# A minibinder against a BrnT family toxin

The target was a bacterial toxin of the BrnT family, a group known from toxin–antitoxin systems.

Target sequence: MEFEWDEPRNELNIQKHGVSFLSAARVFDGPVFTVIENRKDYGEIRYISIGKVEVTELYVVYAVRNRRLRIISARRANRNERRKYREIFP

The starting design was an 89-residue minibinder: EKKEKYLVLALPGGEPLKFKYDEVKEKAKSKEELYKLAKEKYPDLSEEEAKYFAEKMKRIIKVFEEEEVKYIFLFRGPESLEEVKKLVQ

The two are predicted to dock like this:
Amino acid sequence: MEFEWDEPRNELNIQKHGVSFLSAARVFDGPVFTVIENRKDYGEIRYISIGKVEVTELYVVYAVRNRRLRIISARRANRNERRKYREIFP
Amino acid sequence: EKKEKYLVLALPGGEPLKFKYDEVKEKAKSKEELYKLAKEKYPDLSEEEAKYFAEKMKRIIKVFEEEEVKYIFLFRGPESLEEVKKLVQ
Repeated sequence: MEFEWDEPRNELNIQKHGVSFLSAARVFDGPVFTVIENRKDYGEIRYISIGKVEVTELYVVYAVRNRRLRIISARRANRNERRKYREIFP
Repeated sequence: EKKEKYLVLALPGGEPLKFKYDEVKEKAKSKEELYKLAKEKYPDLSEEEAKYFAEKMKRIIKVFEEEEVKYIFLFRGPESLEEVKKLVQ
């Protein structure tokens, strides 16, 4: 599986959230739970994964196309999201 | 209006295990019942895989009770994502 993203979007994500898409991709080296974004988006399905890089839980939004994972945004998980992740993967 | 919700466990090297949410919730008070559910639907699961399923499903039901999501996936590594995409299209 290859990762891809729009570099200007990665730069904005770093400015806004302090999280690079390269770092976010590392959540997939370990266990994640994933839901489908429940919004009316015509076009493509967006996935939301909660995973962990070192000691930090991240919230990663992405799409899957042609065996590639396109990262759209990433941020640190909020308190409730961390609680869920830690319960599922203690 | 109620929509069917699904729980999917994607294990490395194995096929994804898909269950209806309510099917799992009905058994979620007992790891033994969840273990039996997994082995009944997927008889070729190893003991370790079925125990892992039972543990993770019990934990998922505990934290996702009120969520309005159609699919909840547990997986490790990105190699299962194409199979996941097929399930939701």

The site spanned an exposed strand of the toxin, Val32 to Ile36, the neighboring sheet and loops, and a helix bearing Lys84, Glu87 and Ile88. The binder faced it with its third strand and its third and fourth helices. All structures and binding effects described here were computed, not measured.

## The paired strands and their flanks

The first candidate combined E68S, Y71T and F75E. The binder's Glu68 had hydrogen-bonded through its backbone to target Asn38, Tyr71 had touched Ile36, and Phe75 had rested on Phe28, Val32 and Thr34. Were the binder to take on all three, the predicted result would be a large loss of binding. Ser68 let go, Thr71 still touched Ile36, and Glu75 kept only a backbone bond to Val32, suggesting that a carboxylate suited this largely nonpolar patch poorly.

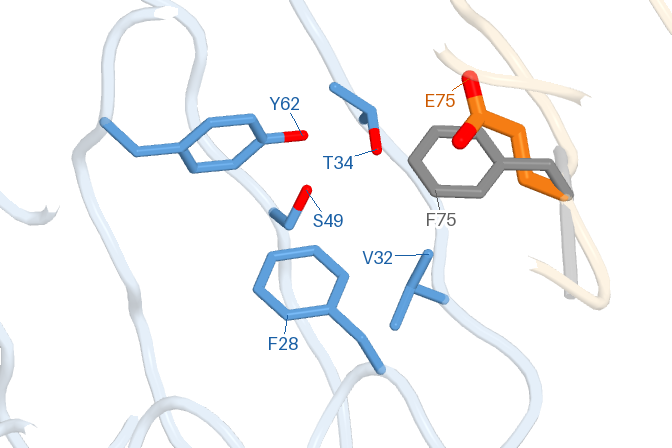
F75E beside target Phe28, Val32 and Thr34, with the old side chain gray, the new one orange and target residues blue. The close-ups each come from a single predicted structure, whose polar contacts are dashed; the discussion ignores those that don't recur across predictions.

K56E and F73W replaced a lysine that met target Ile88 and Phe89 and a phenylalanine lying over Thr34 and Ile36. Against the best design so far, the pair likely lost heavily on predicted binding. No reliable bound arrangement emerged, so contacts could not explain why.

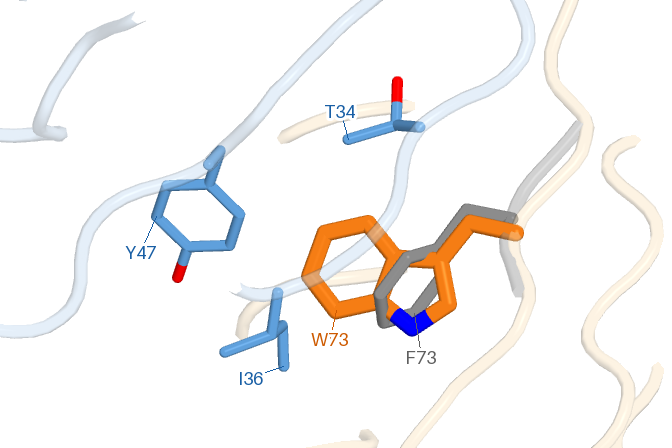
F73W near target Thr34, Ile36 and Tyr47.

I72V and P78V altered an isoleucine that grazed target Thr34 and Val35 and a proline against Met1 and Phe28. Our model estimated that they diminished binding. Both valines preserved those contacts, while packing on target Lys84, Glu87 and Ile88 thinned, for no evident reason.

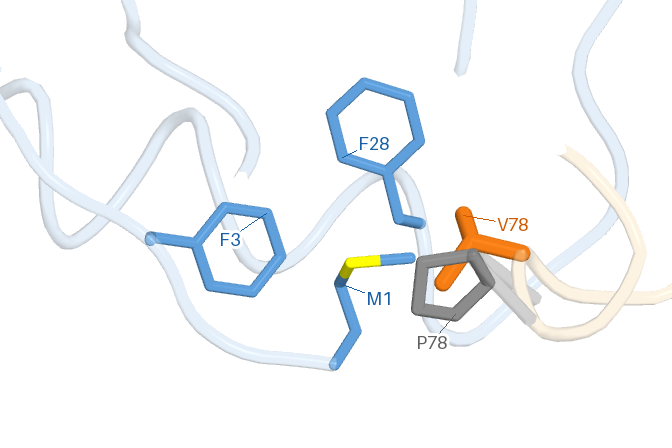
P78V near target Met1, Phe3 and Phe28.

E66P, F75Y and K85A changed a glutamate with no lasting target contact, the ring on target Phe28, Val32 and Thr34, and a lysine hydrogen-bonded to the backbone of target Val64. With these, predicted binding stayed about the same, and they were not retained. Tyr75 still covered Phe28 and Val32, and Ala85 touched Val64, so the lysine's hydrogen bond appeared dispensable.

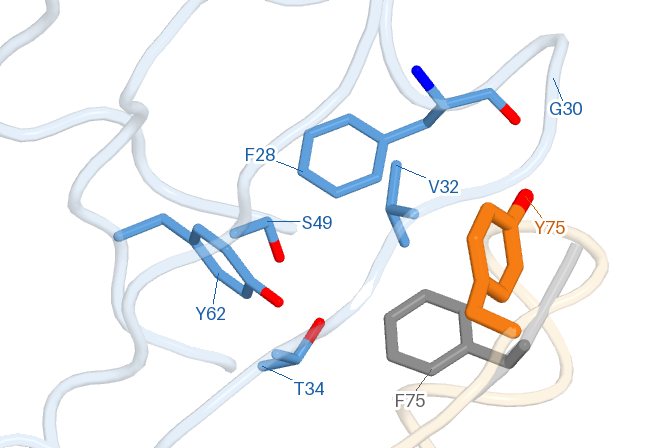
F75Y among target Phe28, Val32 and Thr34.

V69W, L74A and R76D came next. The binder's Val69 had touched target Val35, Leu74 had nestled among Phe33, Ile88 and Phe89, and Arg76 had lain along Gly30 and Pro31. The candidate likely fell behind in predicted binding. All three replacements only brushed the target, and alanine was probably too short to fill the leucine's hydrophobic niche.

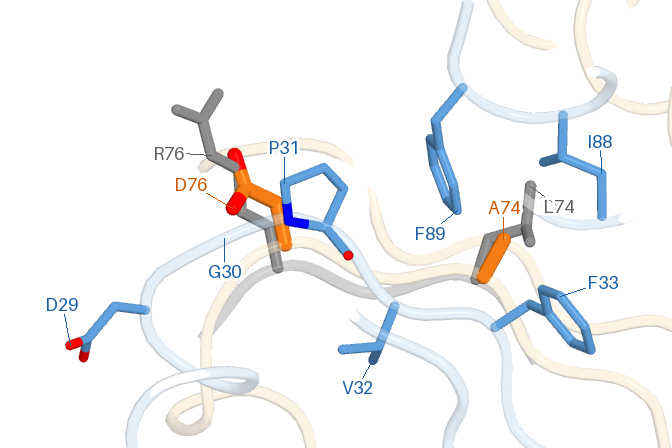
L74A and R76D near target Pro31, Phe33, Ile88 and Phe89.

Y71E, F73Y and L81K replaced the two rings on target Ile36 and a leucine against Met1, Tyr62, Val64 and Leu69. Our model estimated weaker binding. The binder shifted, Tyr73 lost the backbone bond to Thr34, Glu71 scarcely reached Ile36, and Lys81 disengaged. Added polarity at nonpolar contacts was a plausible cause.

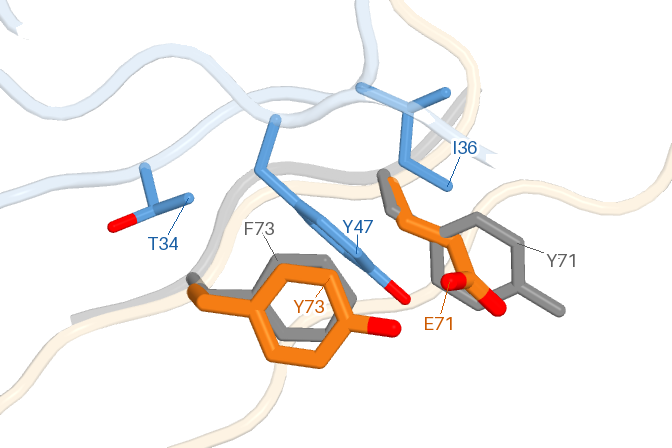
F73Y and Y71E near target Thr34, Ile36 and Tyr47.

## The helices and the middle of the strand

V63W, L74V and E82A altered a valine against target Lys84, Glu87 and Ile88, the leucine beside Phe33, and a glutamate bonded to the backbone of Arg67. Were the binder to adopt them, predicted binding would fall sharply. The complex could not be modelled with confidence. Tryptophan might have crowded the target helix, but its effect was not isolated.

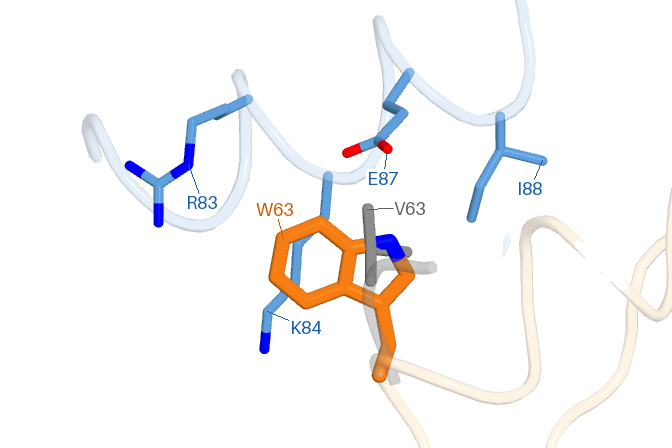
V63W facing target Lys84, Glu87 and Ile88.

F75H and K85L revisited the ring on target Phe28, Val32 and Thr34 and the lysine bonded to Val64. The pair likely won on predicted binding and became the best design so far. His75 kept the packing on Phe28 and Val32 and the backbone pairing, and added a hydrogen bond to Thr34. Leu85 lay against Tyr47 and Val64. Either a small polar ring beside threonine or better hydrophobic cover on the sheet could have accounted for the gain.

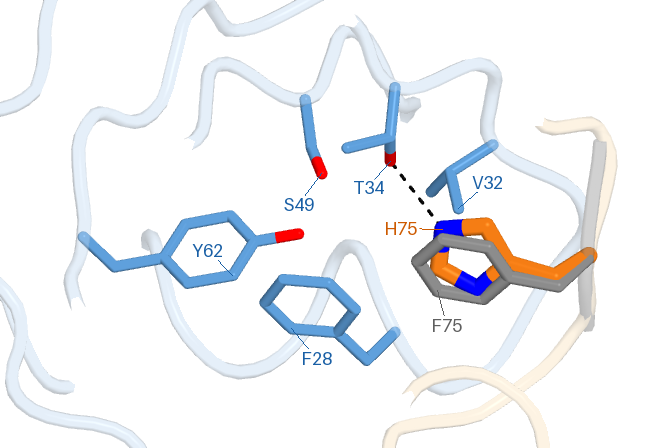
F75H beside target Phe28, Val32 and Thr34.

Y52M and R76M, made on this new background, replaced a tyrosine skimming target Phe89 and an arginine on Gly30. Our model estimated greatly diminished binding. Met52 lost contact and Met76 touched Gly30 and Pro31, while the binder's third helix rearranged its packing. These changes did not readily explain so large a drop.

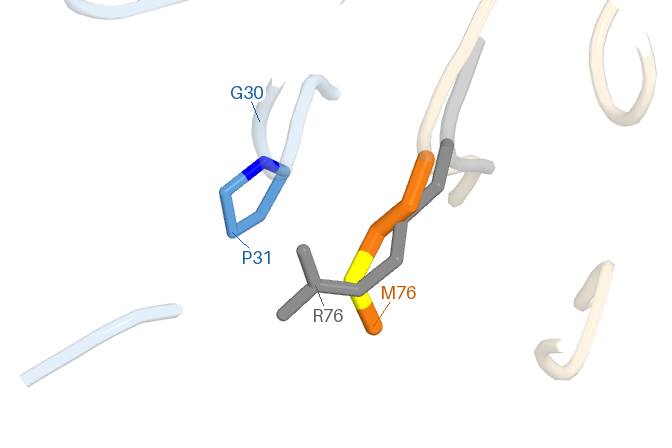
R76M beside target Gly30 and Pro31.

R59Y and K62Y replaced two residues salt-bridged to target Glu87; the binder's Arg59 also bonded to that residue's backbone and touched Ile88 and Pro90. The predicted result was a large loss of binding. Both tyrosines merely brushed Glu87, suggesting that neutral rings could not stand in for flexible, positive side chains.

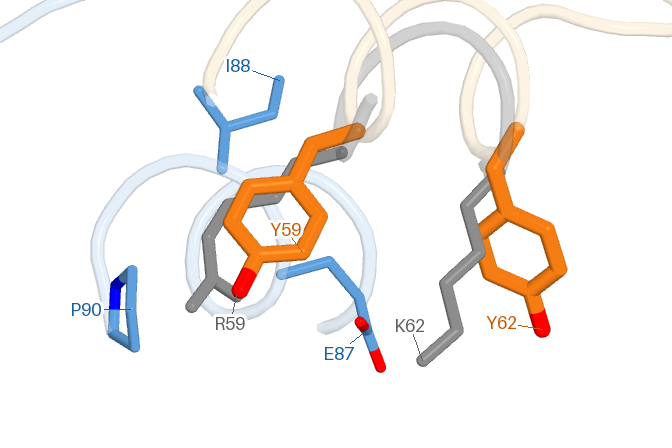
R59Y and K62Y near target Glu87, Ile88 and Pro90.

E1Q, F73I and P78V changed the binder's free first residue, the ring over target Thr34 and Ile36, and the proline against Met1, Phe3 and Phe28. The trio likely surpassed the best design so far in predicted binding, and all three were carried forward. Gln1 remained free, Ile73 held Thr34 through packing and a backbone bond, and Val78 only grazed Met1. The binder's Glu67 gained a salt bridge to target Lys84 as Glu68 lost one. Isoleucine's preference for strands may have helped, though no mutation could be credited alone.

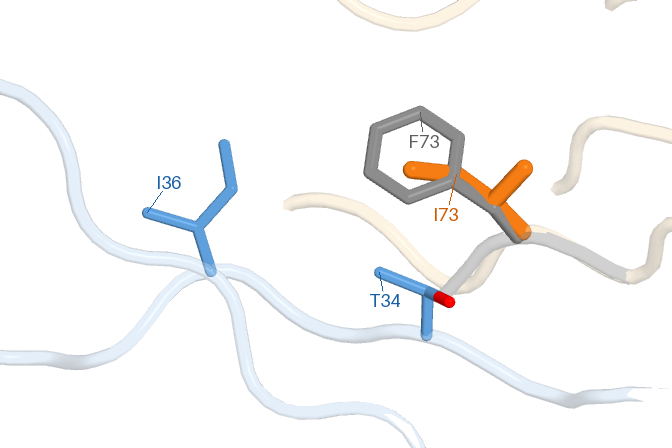
F73I beside target Thr34 and Ile36.

I60L and I72V altered one isoleucine on target Ile88 and another at the fringe of Thr34 and Val35. Our model estimated essentially unchanged binding, and neither was kept. Val72 stayed peripheral, and Leu60 eased away from Ile88 while the binder's Phe64 gained contact with it, perhaps compensating.

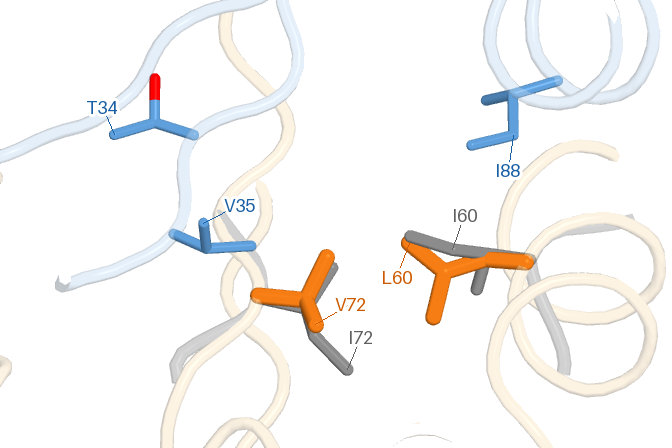
I72V and I60L near target Thr34, Val35 and Ile88.

## Along the strand and onto the sheet

D22S, E26A and Y71K changed two first-helix residues without steady target contacts and the tyrosine on target Ile36. Were the binder to take these on, predicted binding would drop steeply. Lys71 still touched Ile36, so contacts offered little explanation. Lysine may have covered it less well, or the helix mutations may have unsettled the binder.

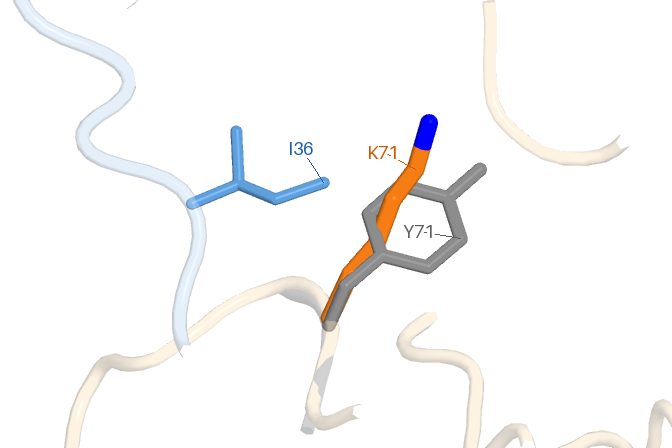
Y71K beside target Ile36.

I73W, H75W and E82Q replaced the isoleucine on target Thr34, the histidine hydrogen-bonded to it, and the glutamate against Val64 and Arg67. The candidate likely lost by a wide margin in predicted binding. Both tryptophans kept their backbone bonds, Trp73 reached Tyr47, and Gln82 bonded to the backbone of Arg67. The histidine's bond to Thr34 vanished, however, and two bulky rings may have fitted poorly.

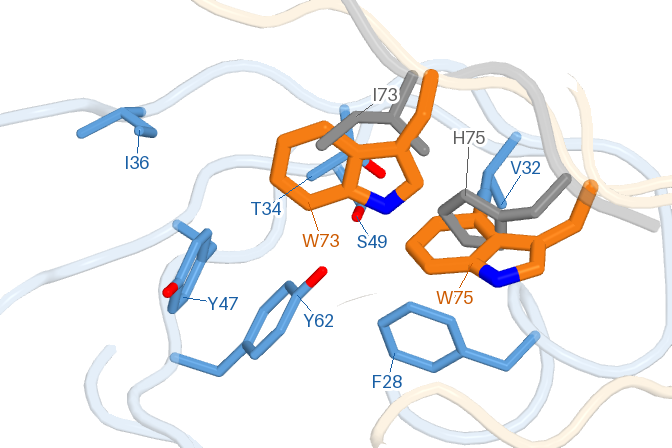
H75W and I73W near target Phe28, Val32, Thr34 and Tyr47.

V69L, Y71G and L81K altered the residues on target Val35, on Ile36, and among Met1, Phe28 and Tyr62, respectively. Our model estimated much weaker binding. Leu69 disengaged, while Gly71 and Lys81 retained only glancing contacts. Lost hydrophobic packing was the likely reason, perhaps compounded by glycine loosening the strand.

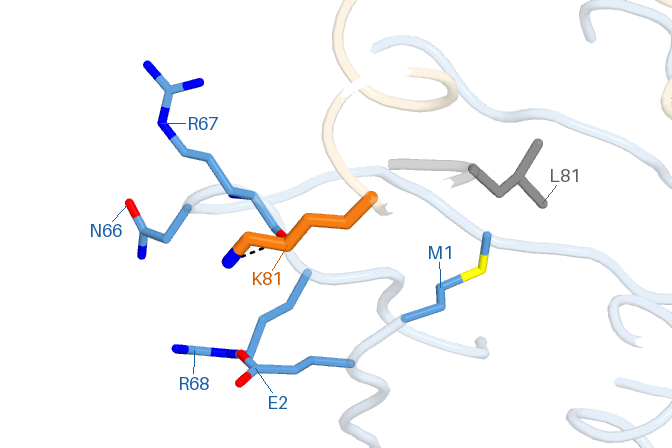
L81K near target Met1 and Arg67, with the old binder laid onto the new pose.

I61V and L74I changed an isoleucine with no steady target contact and the leucine on target Phe33 and Ile88. The predicted result was a loss of binding. Ile74 kept both partners and added Phe89, which the binder's Lys56 stopped touching. The cause was unclear, though branching near the backbone may have suited this niche less well.

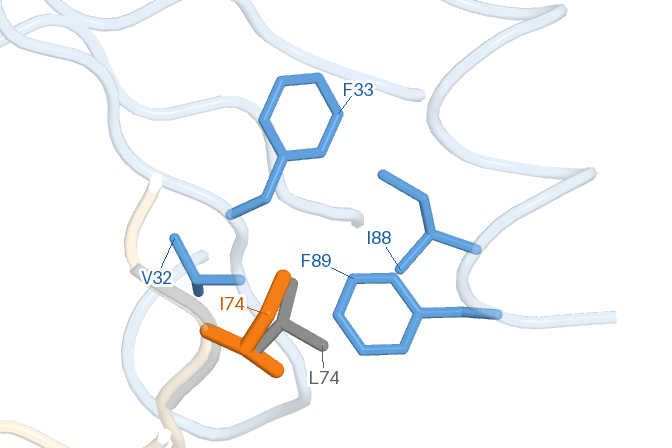
L74I among target Phe33, Ile88 and Phe89.

K56L and H75I replaced the lysine bonded to the backbone of target Ile88 and the histidine on Phe28, Val32 and Thr34. Against the best design so far, they likely lost on predicted binding. Leu56 still touched Ile88 and Phe89, but Ile75 held only Val32. Neither side chain could hydrogen-bond, and this, along with lost cover of Phe28, probably mattered.

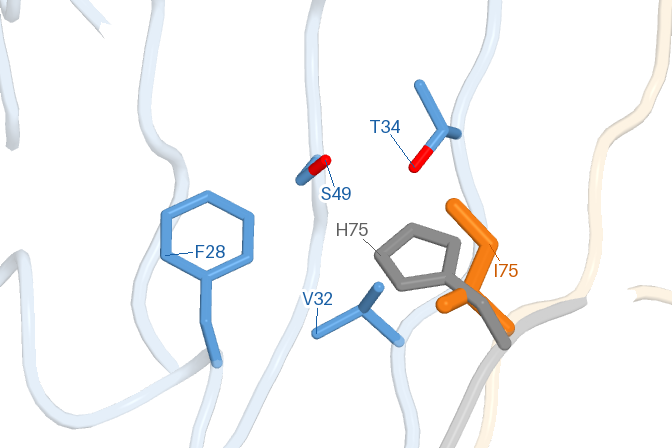
H75I near target Phe28, Val32 and Thr34.

I73F, R76V and E83K altered the isoleucine on target Thr34, the arginine on Pro31 and a glutamate without steady contacts. Our model estimated diminished binding. The restored Phe73 reached Ile36 and Tyr47 as well, and Val76 added Gly30, but the binder's Val69 left target Val35 and Leu81 left Met1. Local gains may have come at the expense of the overall fit.

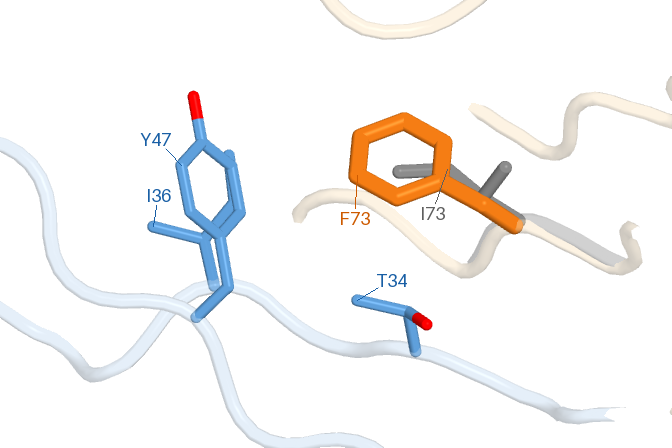
I73F beside target Thr34, Ile36 and Tyr47.

Y71L, L74I and E82D changed the residues on target Ile36, on Phe33 and Ile88, and on Val64 and Arg67, respectively. Were the binder to carry them, the predicted loss of binding would be large. Leu71 kept Ile36 and Asp82 formed a salt bridge with Arg67, but Ile74 traded Ile88 for Phe89, and the binder's Leu81 left Met1 and Phe28. The new ion pair apparently could not offset the disturbed packing.

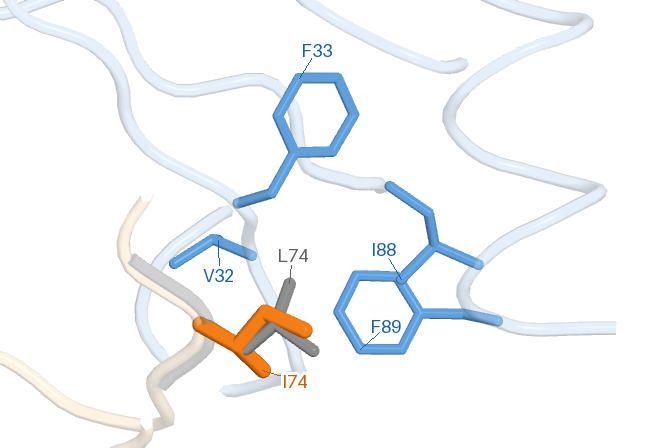
L74I near target Phe33, Ile88 and Phe89.

## The interface as a whole

The best design overall carried E1Q, F73I, F75H, P78V and K85L. It had a confidently modelled interface and was predicted to bind far better than the starting design.

Final sequence: QKKEKYLVLALPGGEPLKFKYDEVKEKAKSKEELYKLAKEKYPDLSEEEAKYFAEKMKRIIKVFEEEEVKYIILHRGVESLEEVLKLVQ

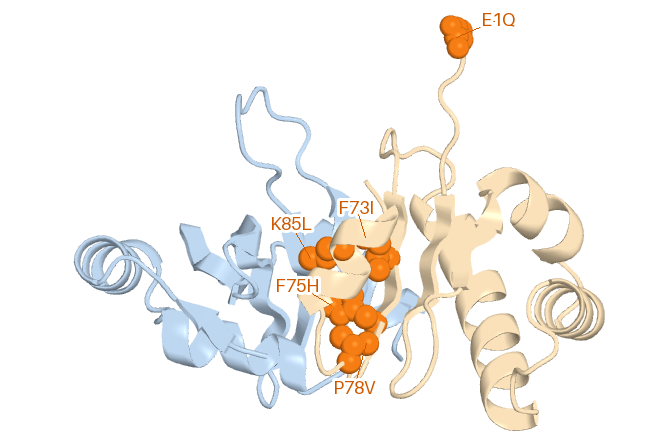
The final complex, target pale blue and binder pale orange, with side chains that differ from the start as orange spheres.

The predictions favored a binder strand paired with target Val32 and Thr34 through positions 75 and 73. Compact isoleucine suited 73, while 75 suited a single ring covering Phe28, preferably histidine with its bond to Thr34. Around this pairing they favored Tyr71 on target Ile36, Leu74 between Phe33 and Ile88, Arg76 along Pro31, and Leu81 and Leu85 on the nonpolar surface around target Tyr62.

Against the target helix, they favored a small hydrophobic residue at binder position 63, with Lys56 and Arg59 bonding to the backbone of Ile88 and Glu87. Since mutations always came in groups, each preference remained an inference. The predictions argued against tryptophan at 63, 73 or 75, charge at 71, 75 or 81, shorter or β-branched residues at 74, and replacing the positive pair at 59 and 62 with aromatic rings.